User: The target is 50S ribosomal protein L23 from an unclassified Candidatus Omnitrophota bacterium.

Target sequence: MLEPDRKYLFHVARNANKIEIKKAIEEIYNVKVEAINTSIVNGKLKRVRQELGRTAPWKKAVVTLKEGQKIEVT

Starting nanobody, numbered sequentially along the chain: EVQLVESGGGLVQPGGSLRLSCTTSTSLLSNYLMGWYRQAPGKQRELVASIYRIDITEYADSMKGRFTISRDNARNTVFLEMNNLTTEDTAVYYCNARRVGRDVPRPDYWGQGTQVTVSS

The two are predicted to dock like this:
Amino acid sequence: MLEPDRKYLFHVARNANKIEIKKAIEEIYNVKVEAINTSIVNGKLKRVRQELGRTAPWKKAVVTLKEGQKIEVT
Amino acid sequence: EVQLVESGGGLVQPGGSLRLSCTTSTSLLSNYLMGWYRQAPGKQRELVASIYRIDITEYADSMKGRFTISRDNARNTVFLEMNNLTTEDTAVYYCNARRVGRDVPRPDYWGQGTQVTVSS
């Protein structure tokens, strides 16, 4: 059975670039990263006392590990 | 060697909030994977939250949405904001610093802990 999902989702600073993210993930988990895809997630709309506002934006990072690598979930 | 001192624990009613602080002796806080752990009597120490440079954060599933980890590099301090506390959150909370990376040893440093008690 192939490992169907070598992808992991991380929450990172909006200003983080892919080089920084790759390096940090490899440092934390001692794995090899194959690819990183990022996108900016806008803050959620919320109403406070009948005014609309948004929470701060954040960066979603989907990290793909090289074959045979995994981050253990415990 | 990194010395860690936790503060901000105490007695709080259910539904209440606390902010824990971990002051560190290092001016290079961003070089460490900083974490908060907790241990209730008779239970194993468990991760609550961790933070690394570029604000990579993780939370244990049961804390997601109620707890927030943050850091202030200028003050060499890591925080844990705890909201909507329940009696199940009663534990000693420990700060942890771990140097990570492929080229270095991985020493762990622990604080002495601060007690959080949630009781009416």

Reply: Structures and outcomes here are computed, not measured, with each effect on binding judged from a predicted complex and its interface score.

User: The first step is R53I. The binder's Arg53, in CDR2, rests against Ala24 and forms a salt bridge with Glu27, both on a target helix. What happens?

Reply: The mutant is inferior to the starting design by the score. Ile53 still touches the target's Ala24 but has no charge to pair with Glu27, which probably explains the drop.

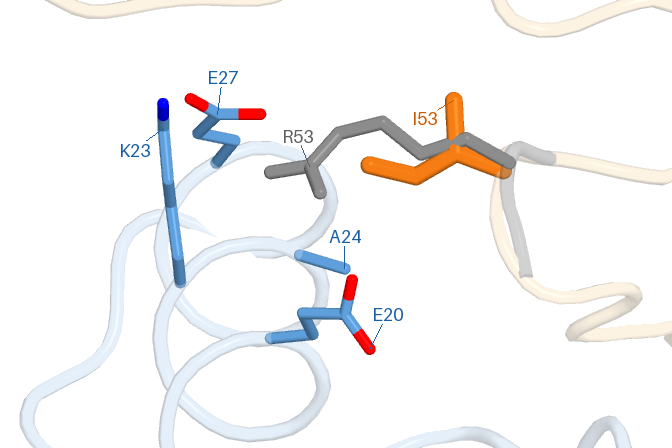
R53I beside the target's Ala24 and Glu27, with the old side chain gray, the new one orange and target residues blue. In every panel, a dashed line is a polar contact in that particular model; the text counts only contacts that most of the models share.

User: What about D55R? Asp55, also in CDR2, lies against Ala13 in a target loop.

Reply: By the score it is far inferior, and the binder has no reliable predicted placement. A long, positive side chain may not suit this spot, though the single original contact says little about why.

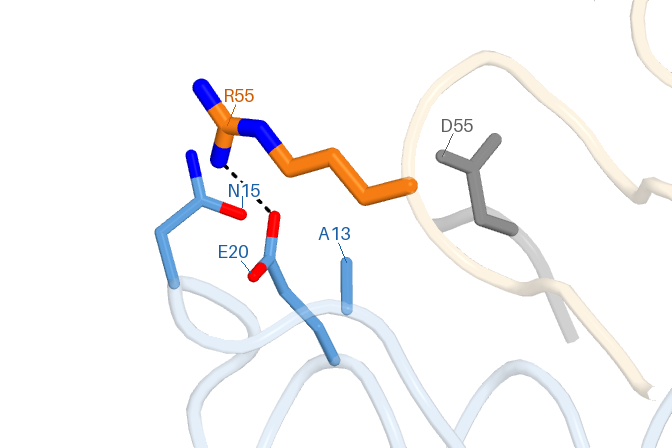
D55R near the target's Ala13, Asn15 and Glu20.

User: Next is Y52F. This CDR2 tyrosine packs against the target's Ala24 and Ile28 and hydrogen-bonds to Glu27.

Reply: It scores as inferior. Phe52 keeps both nonpolar contacts but loses the hydrogen bond. Since only the hydroxyl is removed, that bond to the target's Glu27 appears to matter.

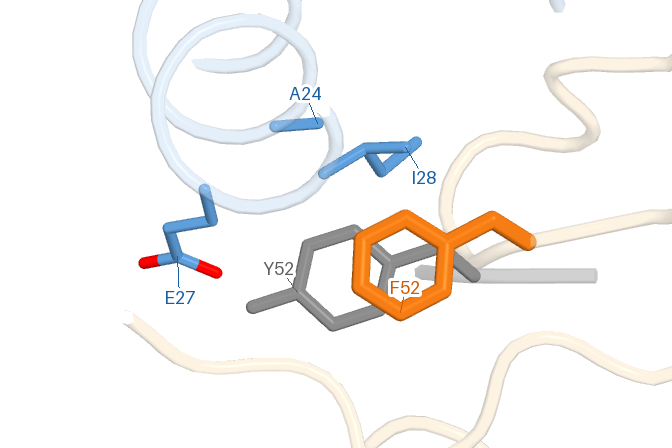
Y52F with the target's Ala24, Glu27 and Ile28.

User: How does R53F fare, replacing the arginine that meets the target's Ala24 and Glu27?

Reply: The score rates it inferior, and the model cannot place the binder with confidence. An aromatic ring is presumably no substitute for the salt bridge.

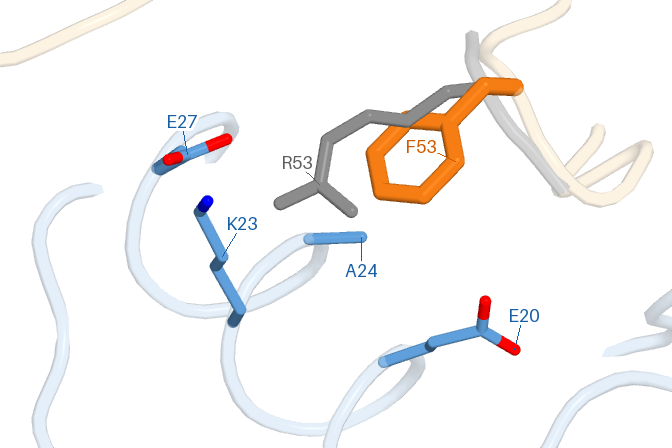
R53F near the target's Lys23, Ala24 and Glu27.

User: And R98Y? Arg98 is in CDR3 and makes no consistent contact with the target.

Reply: That mutation is far inferior by the score, with no dependable binding position. The contacts don't explain it, though the arginine may help shape CDR3.

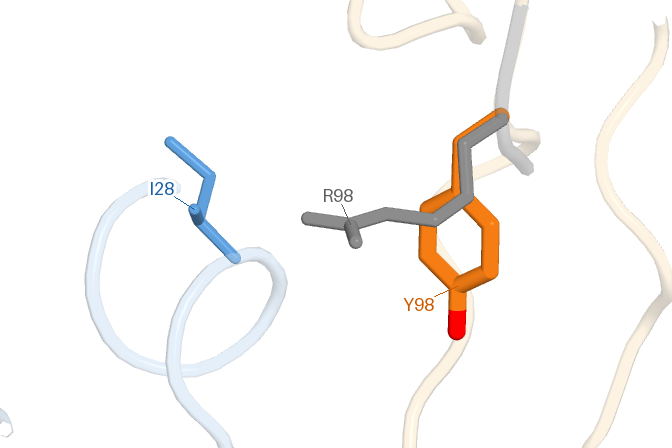
R98Y laid onto the earlier design's pose, near the target's Ile28.

User: What does T57L do? Thr57, in CDR2, only grazes His11 on a target strand.

Reply: It comes out inferior by the score. Leu57 packs against the target's His11 and forms a backbone hydrogen bond with it, so added contact alone is not enough. The extra bulk may carry a cost that the contacts don't reveal.

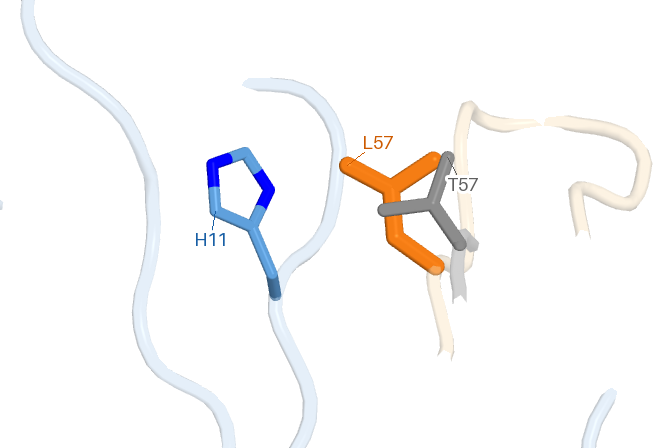
T57L beside the target's His11.

User: Next is I54L, in CDR2. Ile54 shares a backbone hydrogen bond with the target's Ala13 and touches Ala16, Glu20 and Ile21.

Reply: This is superior by the score and becomes the best design so far. Leu54 keeps the same bond and the same neighbors. Leucine branches farther from the backbone than isoleucine and may fit more comfortably where the target's loop meets its helix.

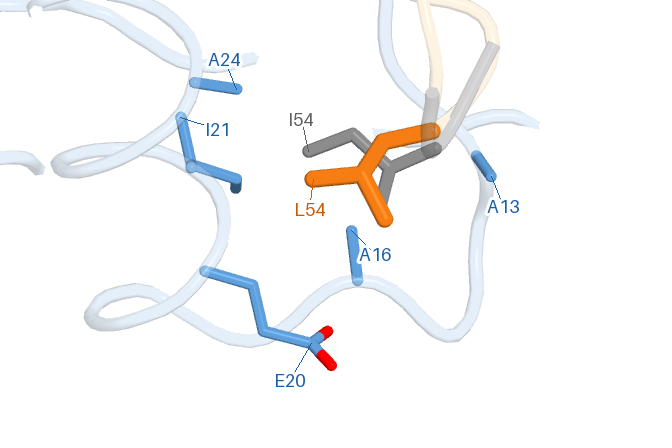
I54L among the target's Ala13, Ala16, Glu20 and Ile21.

User: With Leu54 in place, what about R53N, at the arginine that touches the target's Ala24 and pairs with Glu27?

Reply: Against the best design so far, it is far inferior by the score, and the complex has no trustworthy arrangement. Asparagine is polar but short and neutral, so it likely cannot stand in for arginine opposite the target's Glu27.

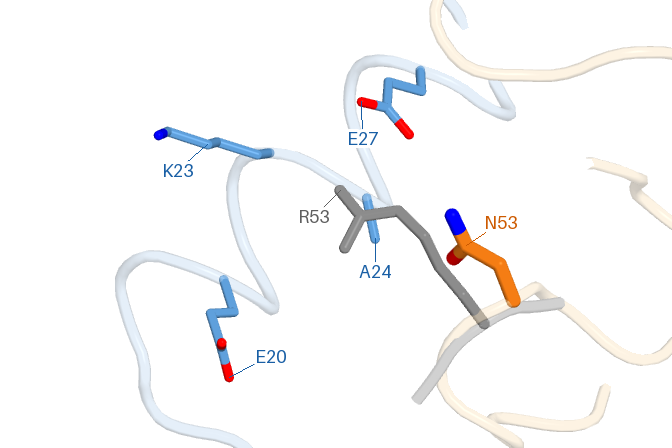
R53N laid onto the earlier design's pose, near the target's Ala24 and Glu27.

User: And R53Y, at that same salt-bridging arginine?

Reply: It too scores as far inferior. Tyr53 makes no lasting target contact. The binder's Leu54 also loses the target's Ile21, and Gly101 in CDR3 loses its backbone hydrogen bond to Glu27. Every replacement for Arg53 removes the positive charge, which is the likely common fault.

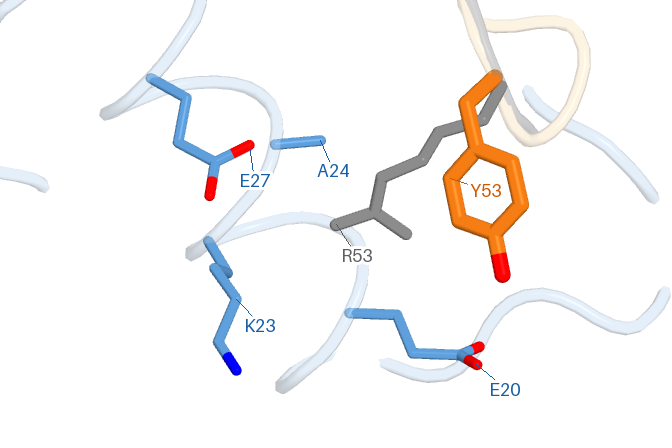
R53Y with the target's Glu20, Lys23, Ala24 and Glu27.

User: What happens with E58M? The binder's Glu58, in CDR2, hydrogen-bonds to Tyr29 on the target's helix.

Reply: The score rates it superior, so Met58 joins Leu54 in the best design so far. Methionine gives up the hydrogen bond and packs against the target's Phe10 and Val73. A flexible, nonpolar side chain probably suits that greasy patch better than a carboxylate. The gain comes even though the binder's Leu54 loses its contact with Ile21 and Gly101 its bond to Glu27.

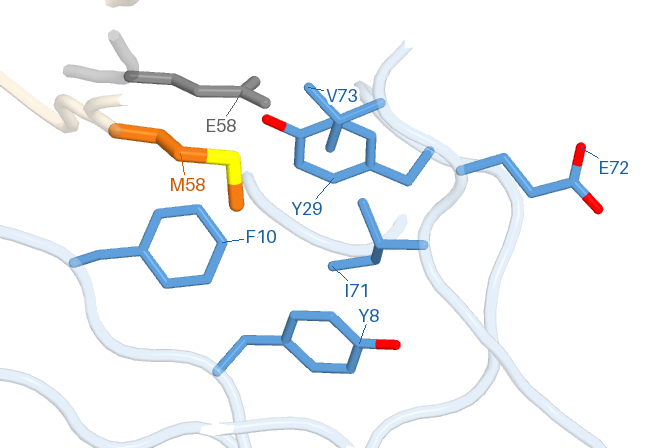
E58M among the target's Phe10, Tyr29, Ile71 and Val73.

User: From that design, how does Y52R do? Tyr52 lies against the target's Ala24 and Ile28 and bonds to Glu27.

Reply: By the score it is far inferior, with no convincing placement on the target. Arginine could in principle pair with the target's Glu27, but the site seems to need both the ring for packing and the hydroxyl for bonding.

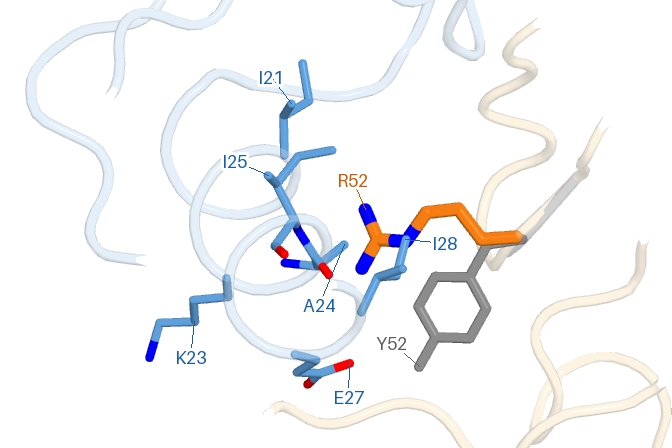
Y52R laid onto the earlier design's pose, near the target's Ala24, Glu27 and Ile28.

User: Next is I56D. In the best design so far, this CDR2 isoleucine touches the target's Phe10, Val12 and Ile25.

Reply: The result is far inferior by the score, and the binder's position is uncertain. Aspartate would put a charge among three hydrophobic side chains, where shedding its water is likely costly.

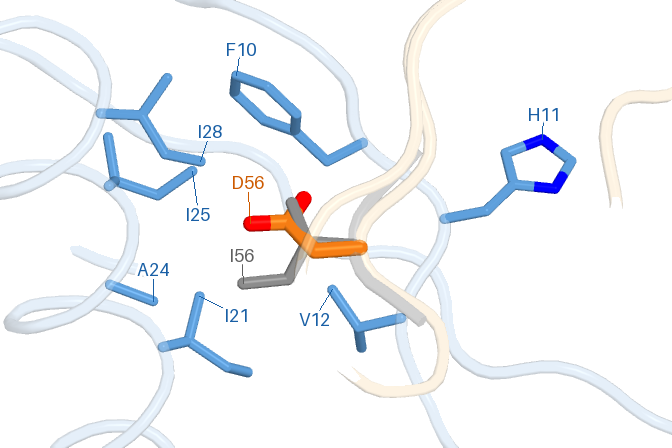
I56D laid onto the earlier design's pose, near the target's Phe10, Val12 and Ile25.

User: What about I56S, facing those same three target residues?

Reply: It also scores as far inferior and yields no reliable complex. Serine is uncharged, so charge cannot be the whole problem. It is probably too small and polar to fill the space between the target's strand and helix.

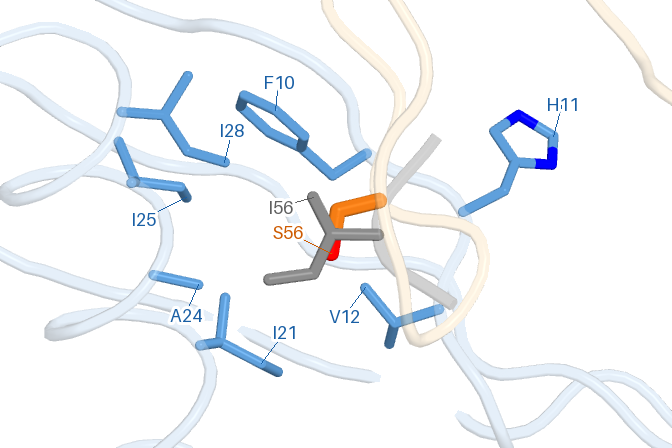
I56S near the target's Phe10, Val12 and Ile25.

User: And I56W, putting a large aromatic where isoleucine meets the target's Phe10, Val12 and Ile25?

Reply: The score again says far inferior, and no placement is dependable. Tryptophan is hydrophobic but presumably too bulky. Together, the three mutations suggest that this site needs a nonpolar side chain of about isoleucine's size.

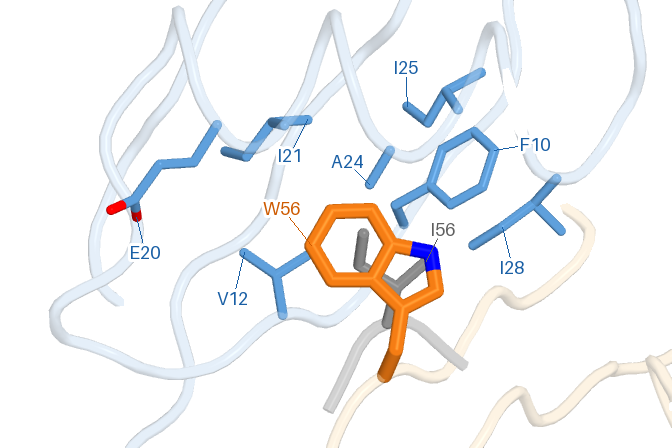
I56W among the target's Phe10, Val12, Ile21 and Ile25.

User: How about L54K? Leu54 now touches the target's Ala16 and Glu20 and keeps its backbone bond with Ala13.

Reply: That is far inferior by the score. Lys54 holds no stable contact, even with the target's acidic Glu20. The binder's Asp55 takes over the backbone bond to Ala13, and Tyr52 loses Ala24. The loop seems to shift without a branched, nonpolar side chain to seat it.

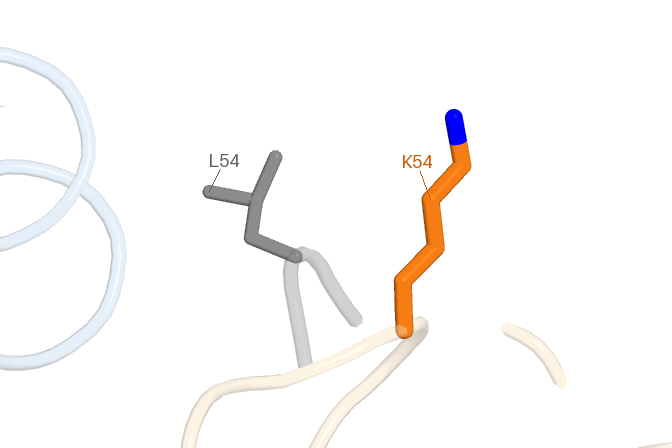
L54K with the old binder laid onto the new pose, where no target residue is close enough to be drawn.

User: What does T57W do? In the best design so far, Thr57 has a backbone hydrogen bond with the target's His11.

Reply: It is inferior by the score. Trp57 keeps that bond and packs against the target's His11, Val12, Ala13 and Trp58. However, the binder's Tyr52 loses its bond to Glu27, and Leu54 loses Ala16 and cedes its Ala13 bond to Asp55. The large ring apparently gains its contacts by displacing the rest of CDR2.

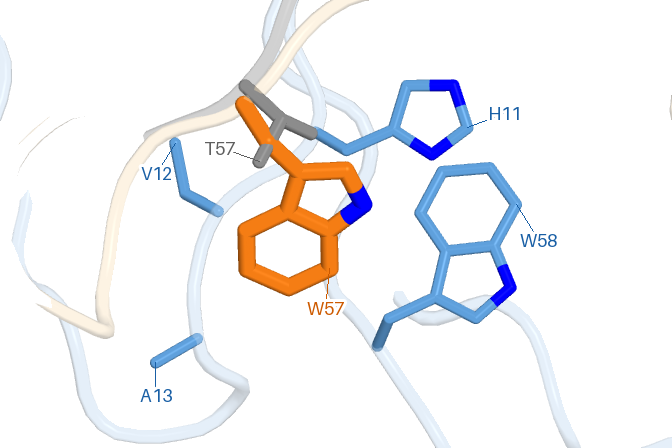
T57W with the target's His11, Val12, Ala13 and Trp58.

User: And T57A, at the same threonine whose backbone bonds to the target's His11?

Reply: The score rates it superior, and it is carried forward. Ala57 keeps the backbone bond, and the binder's Met58 gains contact with the target's Tyr29. Given the leucine and tryptophan results, a small side chain probably lets this stretch settle against the target's strand.

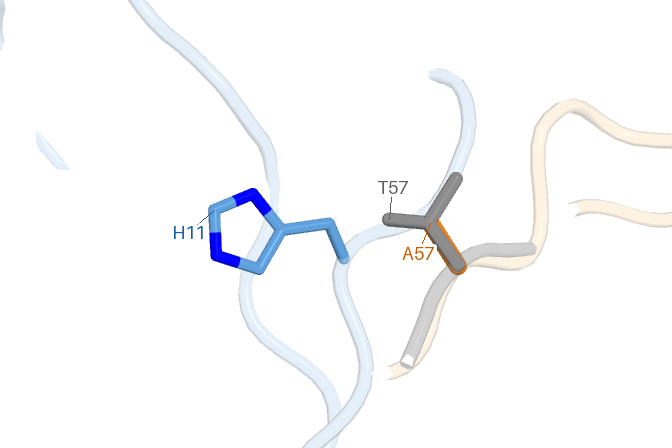
T57A beside the target's His11.

User: Which design is best overall?

Reply: It is I54L + T57A + E58M, which is far superior to the start by the score. Its predicted interface is moderately confident, and whether it really binds is unknown.

Final sequence: EVQLVESGGGLVQPGGSLRLSCTTSTSLLSNYLMGWYRQAPGKQRELVASIYRLDIAMYADSMKGRFTISRDNARNTVFLEMNNLTTEDTAVYYCNARRVGRDVPRPDYWGQGTQVTVSS

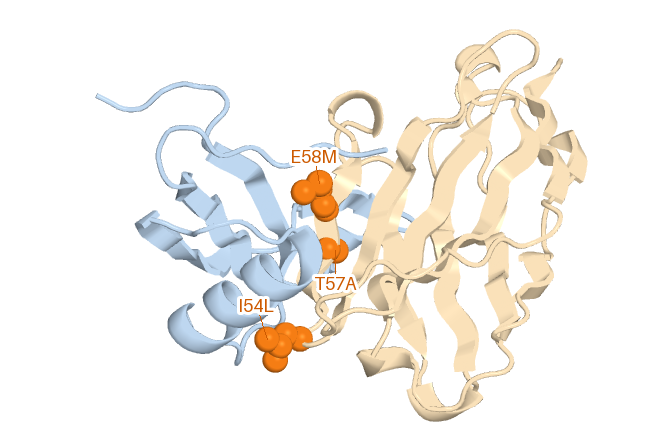
The whole final complex, with the target pale blue, the binder pale orange and the side chains that differ from the start as orange spheres.

User: What does this target want from a binder?

Reply: The predictions favor an interface carried mainly by CDR2, spanning the target's helix and the neighboring strand. On the helix, they favor the binder's Tyr52 and Arg53, which both pack against Ala24 and engage Glu27 through a hydroxyl and a positive charge, respectively.

They also favor medium-sized nonpolar side chains at three binder positions: Leu54 against the target's Glu20, Ile56 against Phe10 and Val12, and Met58 against Phe10, Tyr29 and Ile71. Binder position 57 does best small. Backbone hydrogen bonds tie it to the target's His11 and position 54 to Ala13.

The binder's Asp55, against the target's Ala13, and Arg98, which in the final model bonds to the backbone of Ile28, look worth keeping, although only one replacement is tested for each. At the edges, the binder's Leu33, Leu47, Tyr59 and Val100 touch the target's Ile28, Val73, His11 and Glu27, respectively, but their importance is untested.

In the binder, the predictions argue against removing the hydroxyl or ring at 52 or the charge at 53, and against lysine at 54, arginine at 55, a polar or oversized residue at 56, and bulk at 57, even when it adds contacts.